The target is an acylphosphatase from Dothideomycetes, and the binder is a helical minibinder of 89 residues.

Target sequence: MSKRISYKVNGKVQGVCFRAYTVEEANKLGVTGYVKNAADGTVTGEAQGDDKKIQEFVQWLNKGPSAARVSGVEHSDIEPKQGEDGFKQ

Starting binder: DREREIEREMIKIANEKLKEVAAKWGKTKISNDMLDDMAEAAVFGSEKRLERIAKKYPARQAEMMREAYRSFKPEIEALKAELEALRRQ

Here is the predicted structure of the unmutated complex.
């Protein structure tokens, strides 16, 4: 895997099925990582894959599921992991 | 679009029904994780998926989630049938 990011999704993003849709999108793209609801009301996680797949993943996060209202996505590069399998919630 | 509207409606129904059941039972706090999980069961799942999800929760929350699911199942099934018809076009 060539790139790993940490990410944080701001907005009305919890209670709107964000985690399940993120898993679906990550699986479609072949991105590995995880997503969770954070105590501050955001959705956070890490994602790993090719540069193009990570770009598409972040683009999707900025949109989110239809019930969400995403106000912004923060992300930064982090050290890749080896041997990670799938995308988890 | 019509598919996104159906998805938003399913999420709304699932969340409203869980809140209704919680109000009826009294004193059970609903977390955003529970709201996400109910929406996931509605949109992506079945009663089988709800049972897997409910195992994450104490017995009373799990039964509350089952009651909510039974309450919204007819509406959700109708919406899913419409969604599947749109996807076949």
């Amino acid at each position: 895997m060539s790139k790993r990011i940490s990410y944080k999704v701001n907005g009305k993003v919890q209670g709107v099925c964000f985690r399940a849709y993120t898993v679906e999108e990550a699986n479609k793209l072949g991105v590995t990582g995880y997503v969770k609801n954070a105590a501050d009301g955001t959705v956070t996680g890490e994602a790993q894959g090719d540069d193009k797949k990570i770009q598409e993943f972040v683009q999707w996060l900025n949109k989110g599921p239809s019930a969400a209202r995403v106000s912004g996505v923060e992300h930064s590069d982090i050290e890749p992991k080896q041997g990670e399998d799938g995308f988890k919630q | 679009d019509r598919e996104r509207e159906i998805e938003r409606e399913m999420i709304k129904i699932a969340n409203e029904k869980l809140k209704e059941v919680a109000a009826k039972w009294g004193k059970t706090k609903i977390s955003n994780d529970m709201l996400d999980d109910m929406a996931e069961a509605a949109v992506f799942g079945s009663e089988k998926r709800l049972e897997r999800i409910a195992k994450k929760y104490p017995a009373r929350q799990a039964e509350m989630m089952r009651e909510a699911y039974r309450s919204f199942k007819p509406e959700i099934e109708a919406l899913k049938a419409e969604l599947e018809a749109l996807r076949r076009q």

The target's site comprises the loop from Q14 to C17, the following helix bearing F18, R19, A20, Y21 and E24, and the stretch from K63 to A67, along with strand residue N37 and terminal Q89. All structures and binding outcomes here are computed predictions, not measurements.

## Variant 1: L35S

Q: True or false: with L35S, the binder no longer binds as well as the starting design.

A: True, it is predicted to bind less well. Either residue on binder helix 2 only grazes target G15, but binder R4, E7 and A39 lose contacts elsewhere. A longer side chain may help keep the helices seated. The start remains the running best.

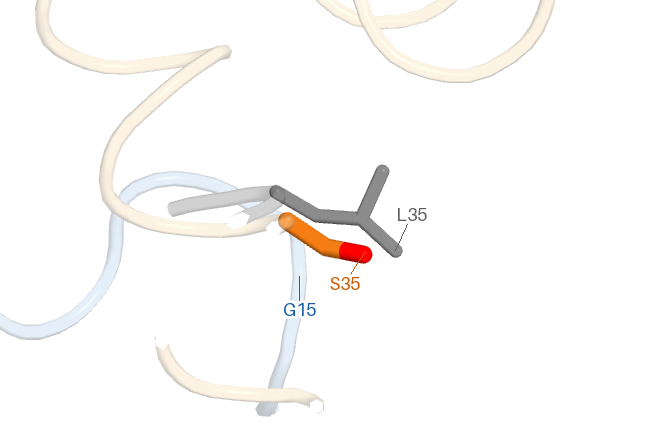
L35S near target G15, with the old side chain gray, the new one orange and target residues blue. The close-ups each come from a single predicted structure, whose polar contacts are dashed; the text counts only contacts that most of the models share.

## Variant 2: K27V

Q: Any binding benefit from K27V?

A: Yes, a predicted benefit, and the edit joins the running best. Neither residue at this binder loop position makes lasting contact with the target, so contacts don't explain the gain.

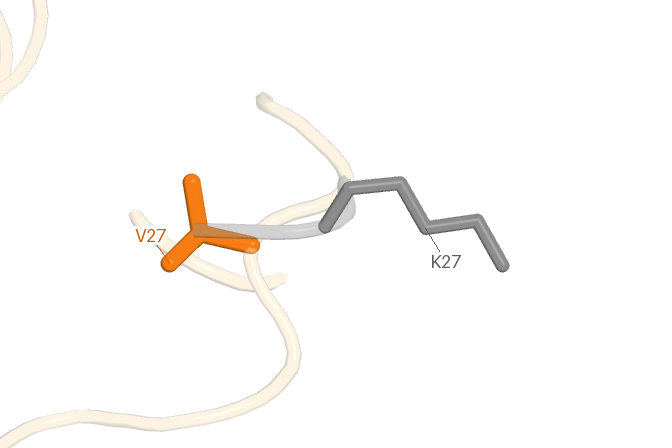
K27V, with no target residue near enough to draw.

## Variant 3: R4H, D33T, F44I

Q: Does the variant with R4H, D33T and F44I hold the target more tightly?

A: Seemingly not; its modelled grip loosens greatly. On binder helix 1, H4 loses the backbone hydrogen bond to target S66. On helix 2, T33 keeps target N37 but gives up a salt bridge and hydrogen bond to R19, while I44 no longer packs against target C17 or E24. No single edit can be blamed.

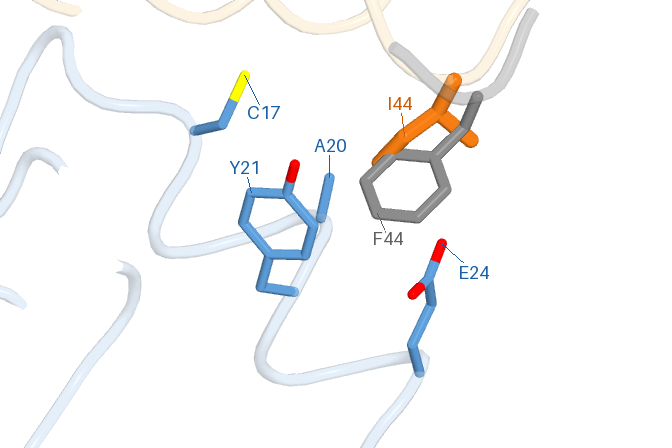
F44I with target C17, A20, Y21 and E24.

## Variant 4: D36N

Q: What's the call on D36N: keep, cut, or indifferent?

A: Cut; predicted binding worsens sharply. Binder D36, on helix 2, hydrogen-bonds to target N37 and the backbone of G15, V16 and C17, and forms a salt bridge with target R19. Asparagine yields no reliable bound structure. Backbone NH groups suit a carboxylate, and a neutral amide probably cannot substitute.

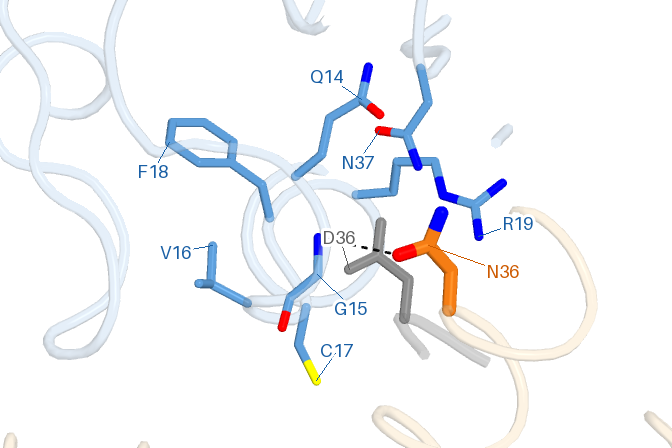
D36N with target Q14 through R19 and N37.

## Variant 5: I11V, D33L, E40T

Q: What is the expected affinity change with I11V, D33L and E40T?

A: A decrease. On binder helix 1, V11 keeps target A67 but loses V16 and C17. Nonpolar L33 cannot make aspartate's bonds to target R19 and N37, and T40 stays against target A20 but loses the hydrogen bond to Q89. Their separate effects cannot be read from this variant.

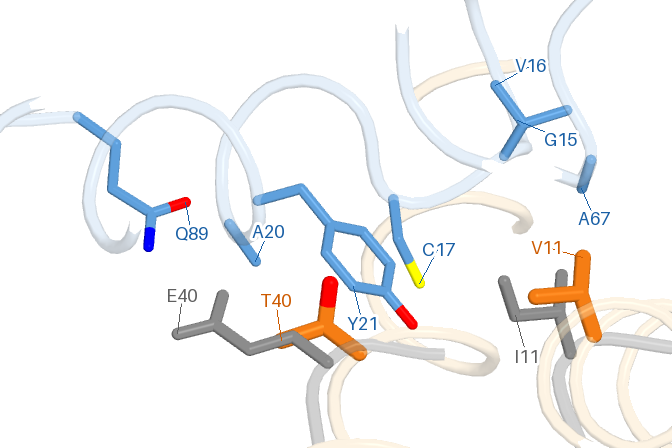
I11V and E40T with target residues including V16, C17, A20, A67 and Q89.

## Variant 6: F44M

Q: True or false: with F44M, the binder falls behind the running best.

A: True, its computed binding is weaker. Methionine still lies against target A20, Y21 and E24 but misses C17, and binder R4 loses its hydrogen bond to target S66. A flat, rigid ring probably covers this helix face better than a flexible chain.

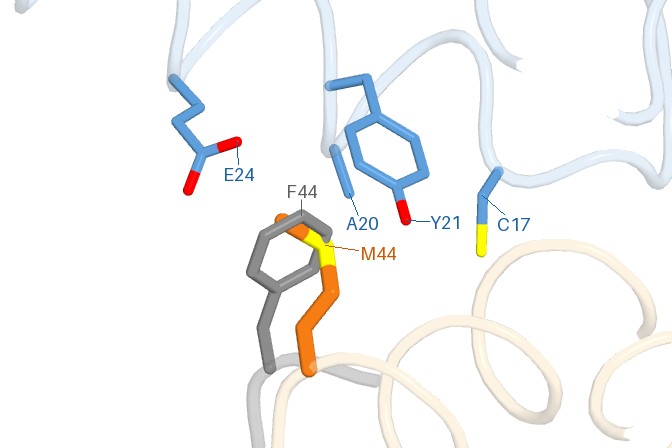
F44M with target C17, A20, Y21 and E24.

## Variant 7: N32Q

Q: Does N32Q bring any binding benefit?

A: None; it is a predicted liability. On binder helix 2, the longer amide still rests against target Q14 but moves its hydrogen bond from Q14 to the G15 backbone. Asparagine's shorter reach seems the better fit.

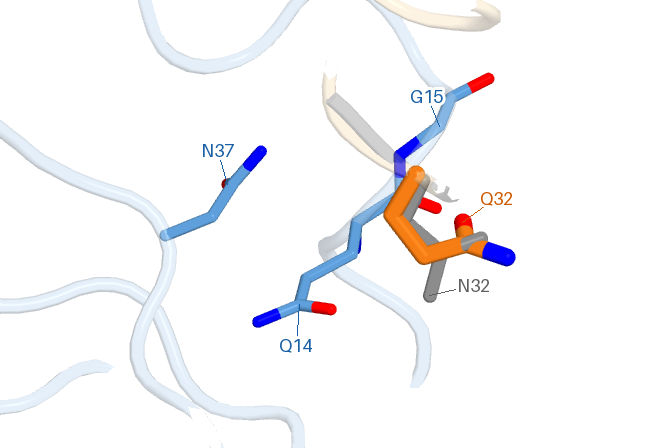
N32Q with target Q14, G15 and N37.

## Variant 8: I11N

Q: Does the I11N variant hold on more tightly?

A: Seemingly not; its predicted grip loosens. Asparagine keeps target V16 and A67, loses C17 and adds a hydrogen bond to the G15 backbone, while binder R4 loses its bond to target S66. The new bond probably fails to repay the cost of placing a polar group among nonpolar neighbours.

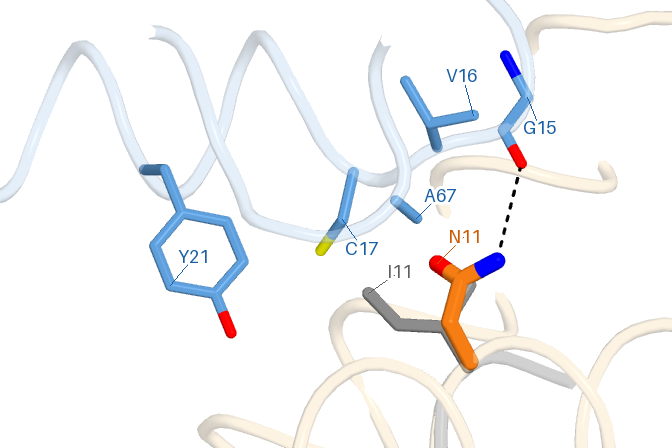
I11N with target G15, V16, C17, Y21 and A67.

## Variant 9: I11V

Q: Your call on I11V alone: keep, cut, or indifferent?

A: Keep; predicted binding improves, and I11V joins K27V in the running best. Valine gives up target C17 but retains V16 and A67. Binder R8 gains a backbone hydrogen bond to target S66, and binder L35 settles against target G15, so a smaller nonpolar residue may allow closer seating. Variant 5 therefore probably suffers from D33L, E40T or both.

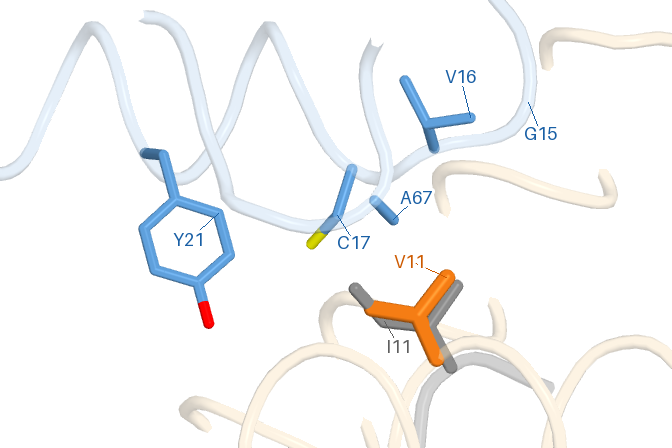
I11V with target G15, V16, C17, Y21 and A67.

## Variant 10: L35K

Q: What affinity change is expected for L35K?

A: None to speak of, so the running best keeps leucine. Both residues lean on target G15. Lysine's long hydrocarbon stem plausibly supplies the bulk that serine lacks.

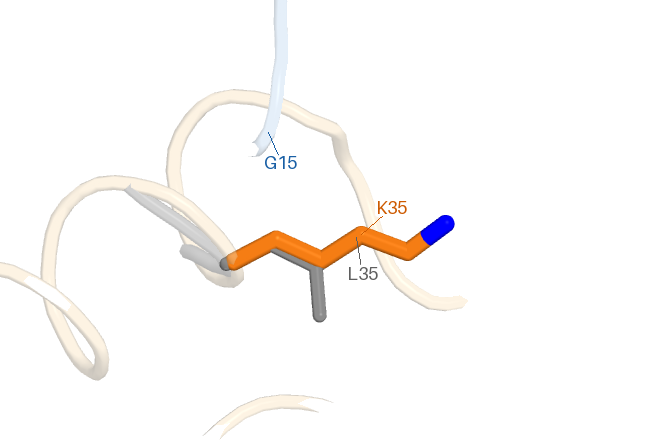
L35K with target G15.

## Variant 11: K12A

Q: True or false: with K12A, the binder no longer matches the running best.

A: False; it is predicted to bind about as well, and the edit is left out. Neither residue at this helix 1 position steadily touches the target. Binder R8 loses its hydrogen bond to target S66, suggesting that bond matters little by itself.

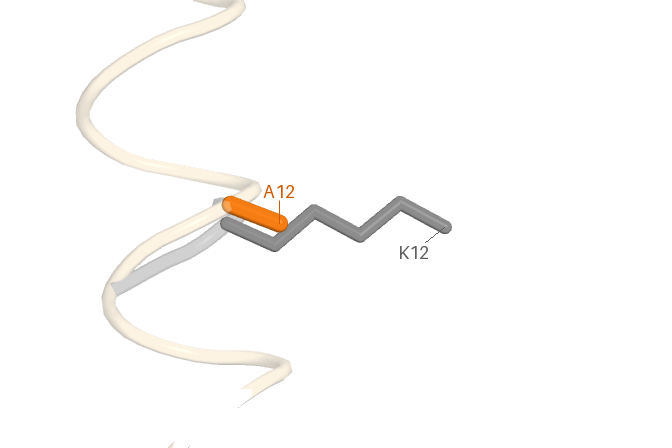
K12A, with no target residue near enough to draw.

## Variant 12: E7W

Q: Any gain in binding from E7W?

A: None; it is a large predicted liability. Binder E7, on helix 1, lies against target Y21, and with tryptophan the binder cannot be placed reliably. The bulky ring may simply lack room.

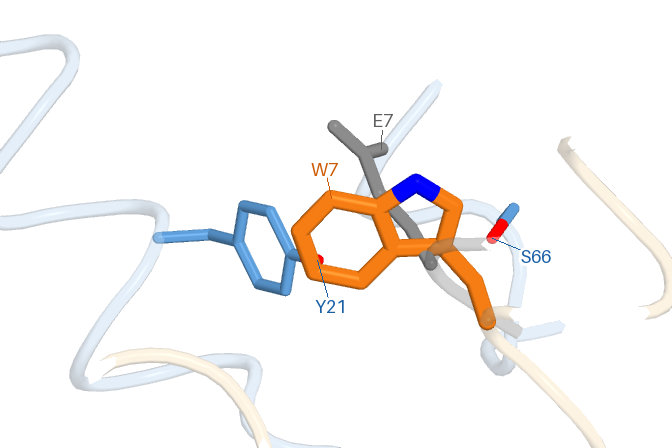
E7W with target Y21 and S66.

## Variant 13: E7V, D36S, E40G

Q: Do E7V, D36S and E40G together tighten the binder's hold?

A: Seemingly not; the modelled grip is far looser, and no dependable complex emerges. The edits replace side chains that meet target Y21, the G15 loop, and A20 and Q89, respectively. Given D36N, losing that aspartate is a likely cause, though it is not isolated here.

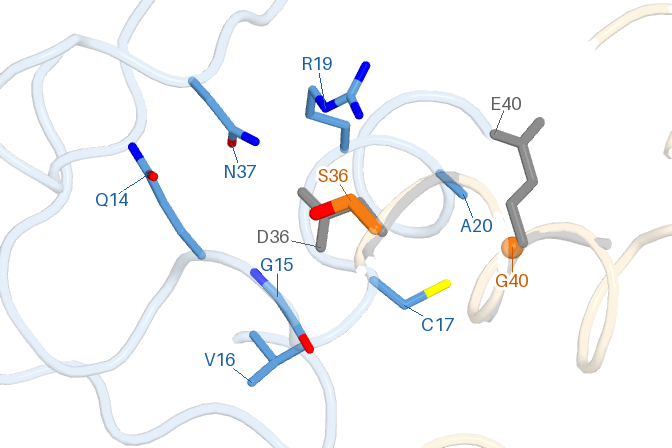
D36S and E40G laid onto the earlier design's pose, with target Q14 through C17, R19, A20 and N37.

## Variant 14: F44K

Q: Keep, cut, or indifferent on F44K?

A: Cut; computed binding is far worse. Lysine gains a salt bridge with target E24, but of the ring's packing partners it packs only against A20. Binder R8 and L35 also lose contacts. A charge pair apparently cannot replace broad nonpolar coverage here.

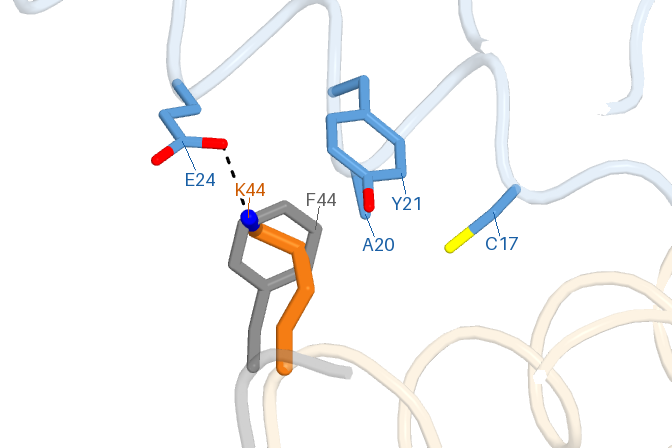
F44K with target C17, A20, Y21 and E24.

## Variant 15: R8W, L35Y, E40N

Q: What is the expected affinity change with R8W, L35Y and E40N?

A: A large decrease. In the running best, R8 on helix 1 meets target S66 and A67, L35 meets target G15, and E40 meets target A20 and Q89. The new rings may crowd the interface, but the variant's placement is too uncertain to show which edit matters.

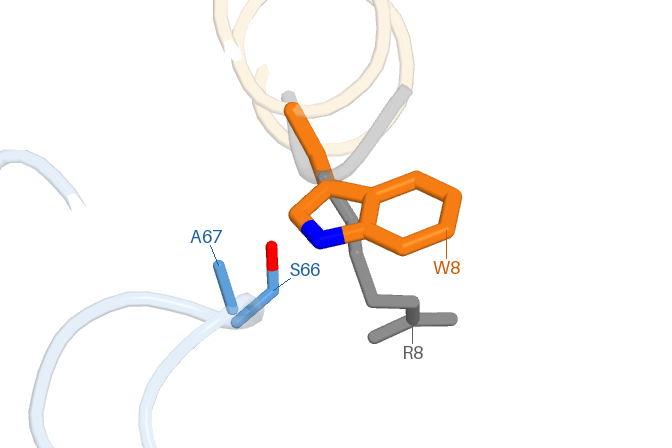
R8W with target S66 and A67.

## Variant 16: L35K, V43I, F72M

Q: True or false: with L35K, V43I and F72M, binding falls below the running best.

A: False; it is predicted to improve, and all three edits carry forward. K35 stays against target G15. On helix 2, I43 only brushes target C17 and Y21, whereas valine packs against Y21. Position 72, on helix 4, has no steady target contact either way.

Binder R4 and N32 gain packing with target K63 and G15, respectively, while binder D33 and D36 lose their salt bridges to target R19. The binder may have shifted subtly. L35K alone is neutral, and no single edit can take the credit.

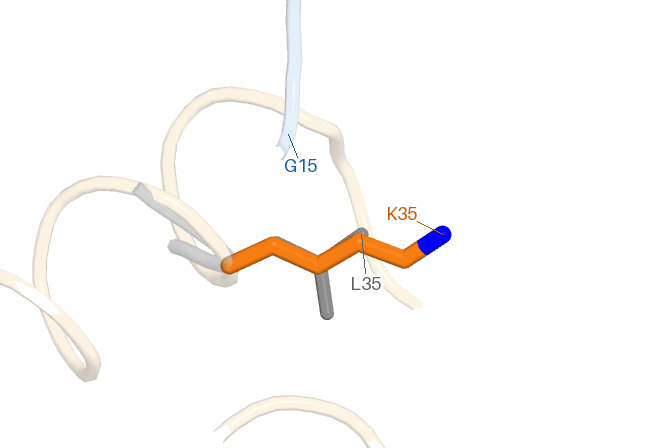
L35K with target G15.

## Variant 17: D36N

Q: On this running best, any binding benefit from D36N?

A: None; it is again a severe predicted liability, leaving no trustworthy bound structure. Here binder D36 has no salt bridge to lose, so its hydrogen bonds to the target's loop backbone and N37 are probably what make it so important.

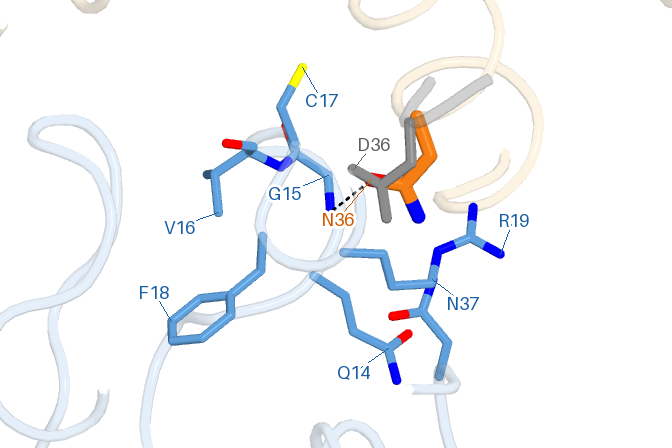
D36N with target Q14 through R19 and N37.

## What the target wants

The overall best is variant 16, carrying I11V, K27V, L35K, V43I and F72M. It is predicted to bind far better than the start, with a confidently modelled interface.

Final binder: DREREIEREMVKIANEKLKEVAAKWGVTKISNDMKDDMAEAAIFGSEKRLERIAKKYPARQAEMMREAYRSMKPEIEALKAELEALRRQ

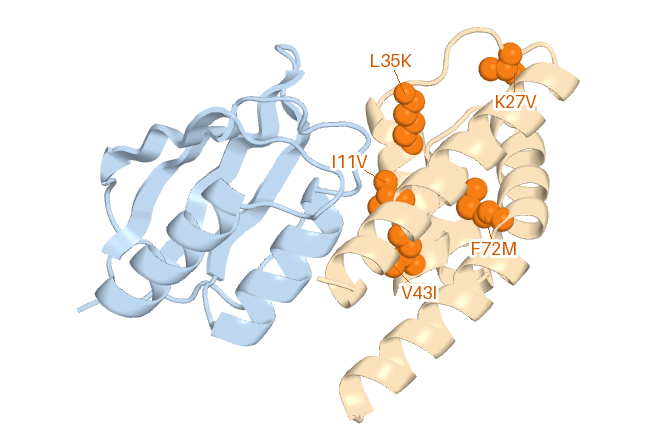
The final complex, with the target pale blue, the binder pale orange and side chains that differ from the start as orange spheres.

Above all, the predictions favor aspartate at binder position 36, facing the backbone of target G15, V16 and C17. Around it they favor phenylalanine at 44 against the target helix, small nonpolar valine at 11 against target V16 and A67, and asparagine at 32 for target Q14. Binder position 35 accepts leucine or lysine. Retaining binder D33 and E40 looks prudent, though neither is edited alone.

They disfavor neutralizing binder D36, tryptophan at 7, asparagine at 11, glutamine at 32, serine at 35, and trading the ring at 44 for a flexible chain, especially a charged one.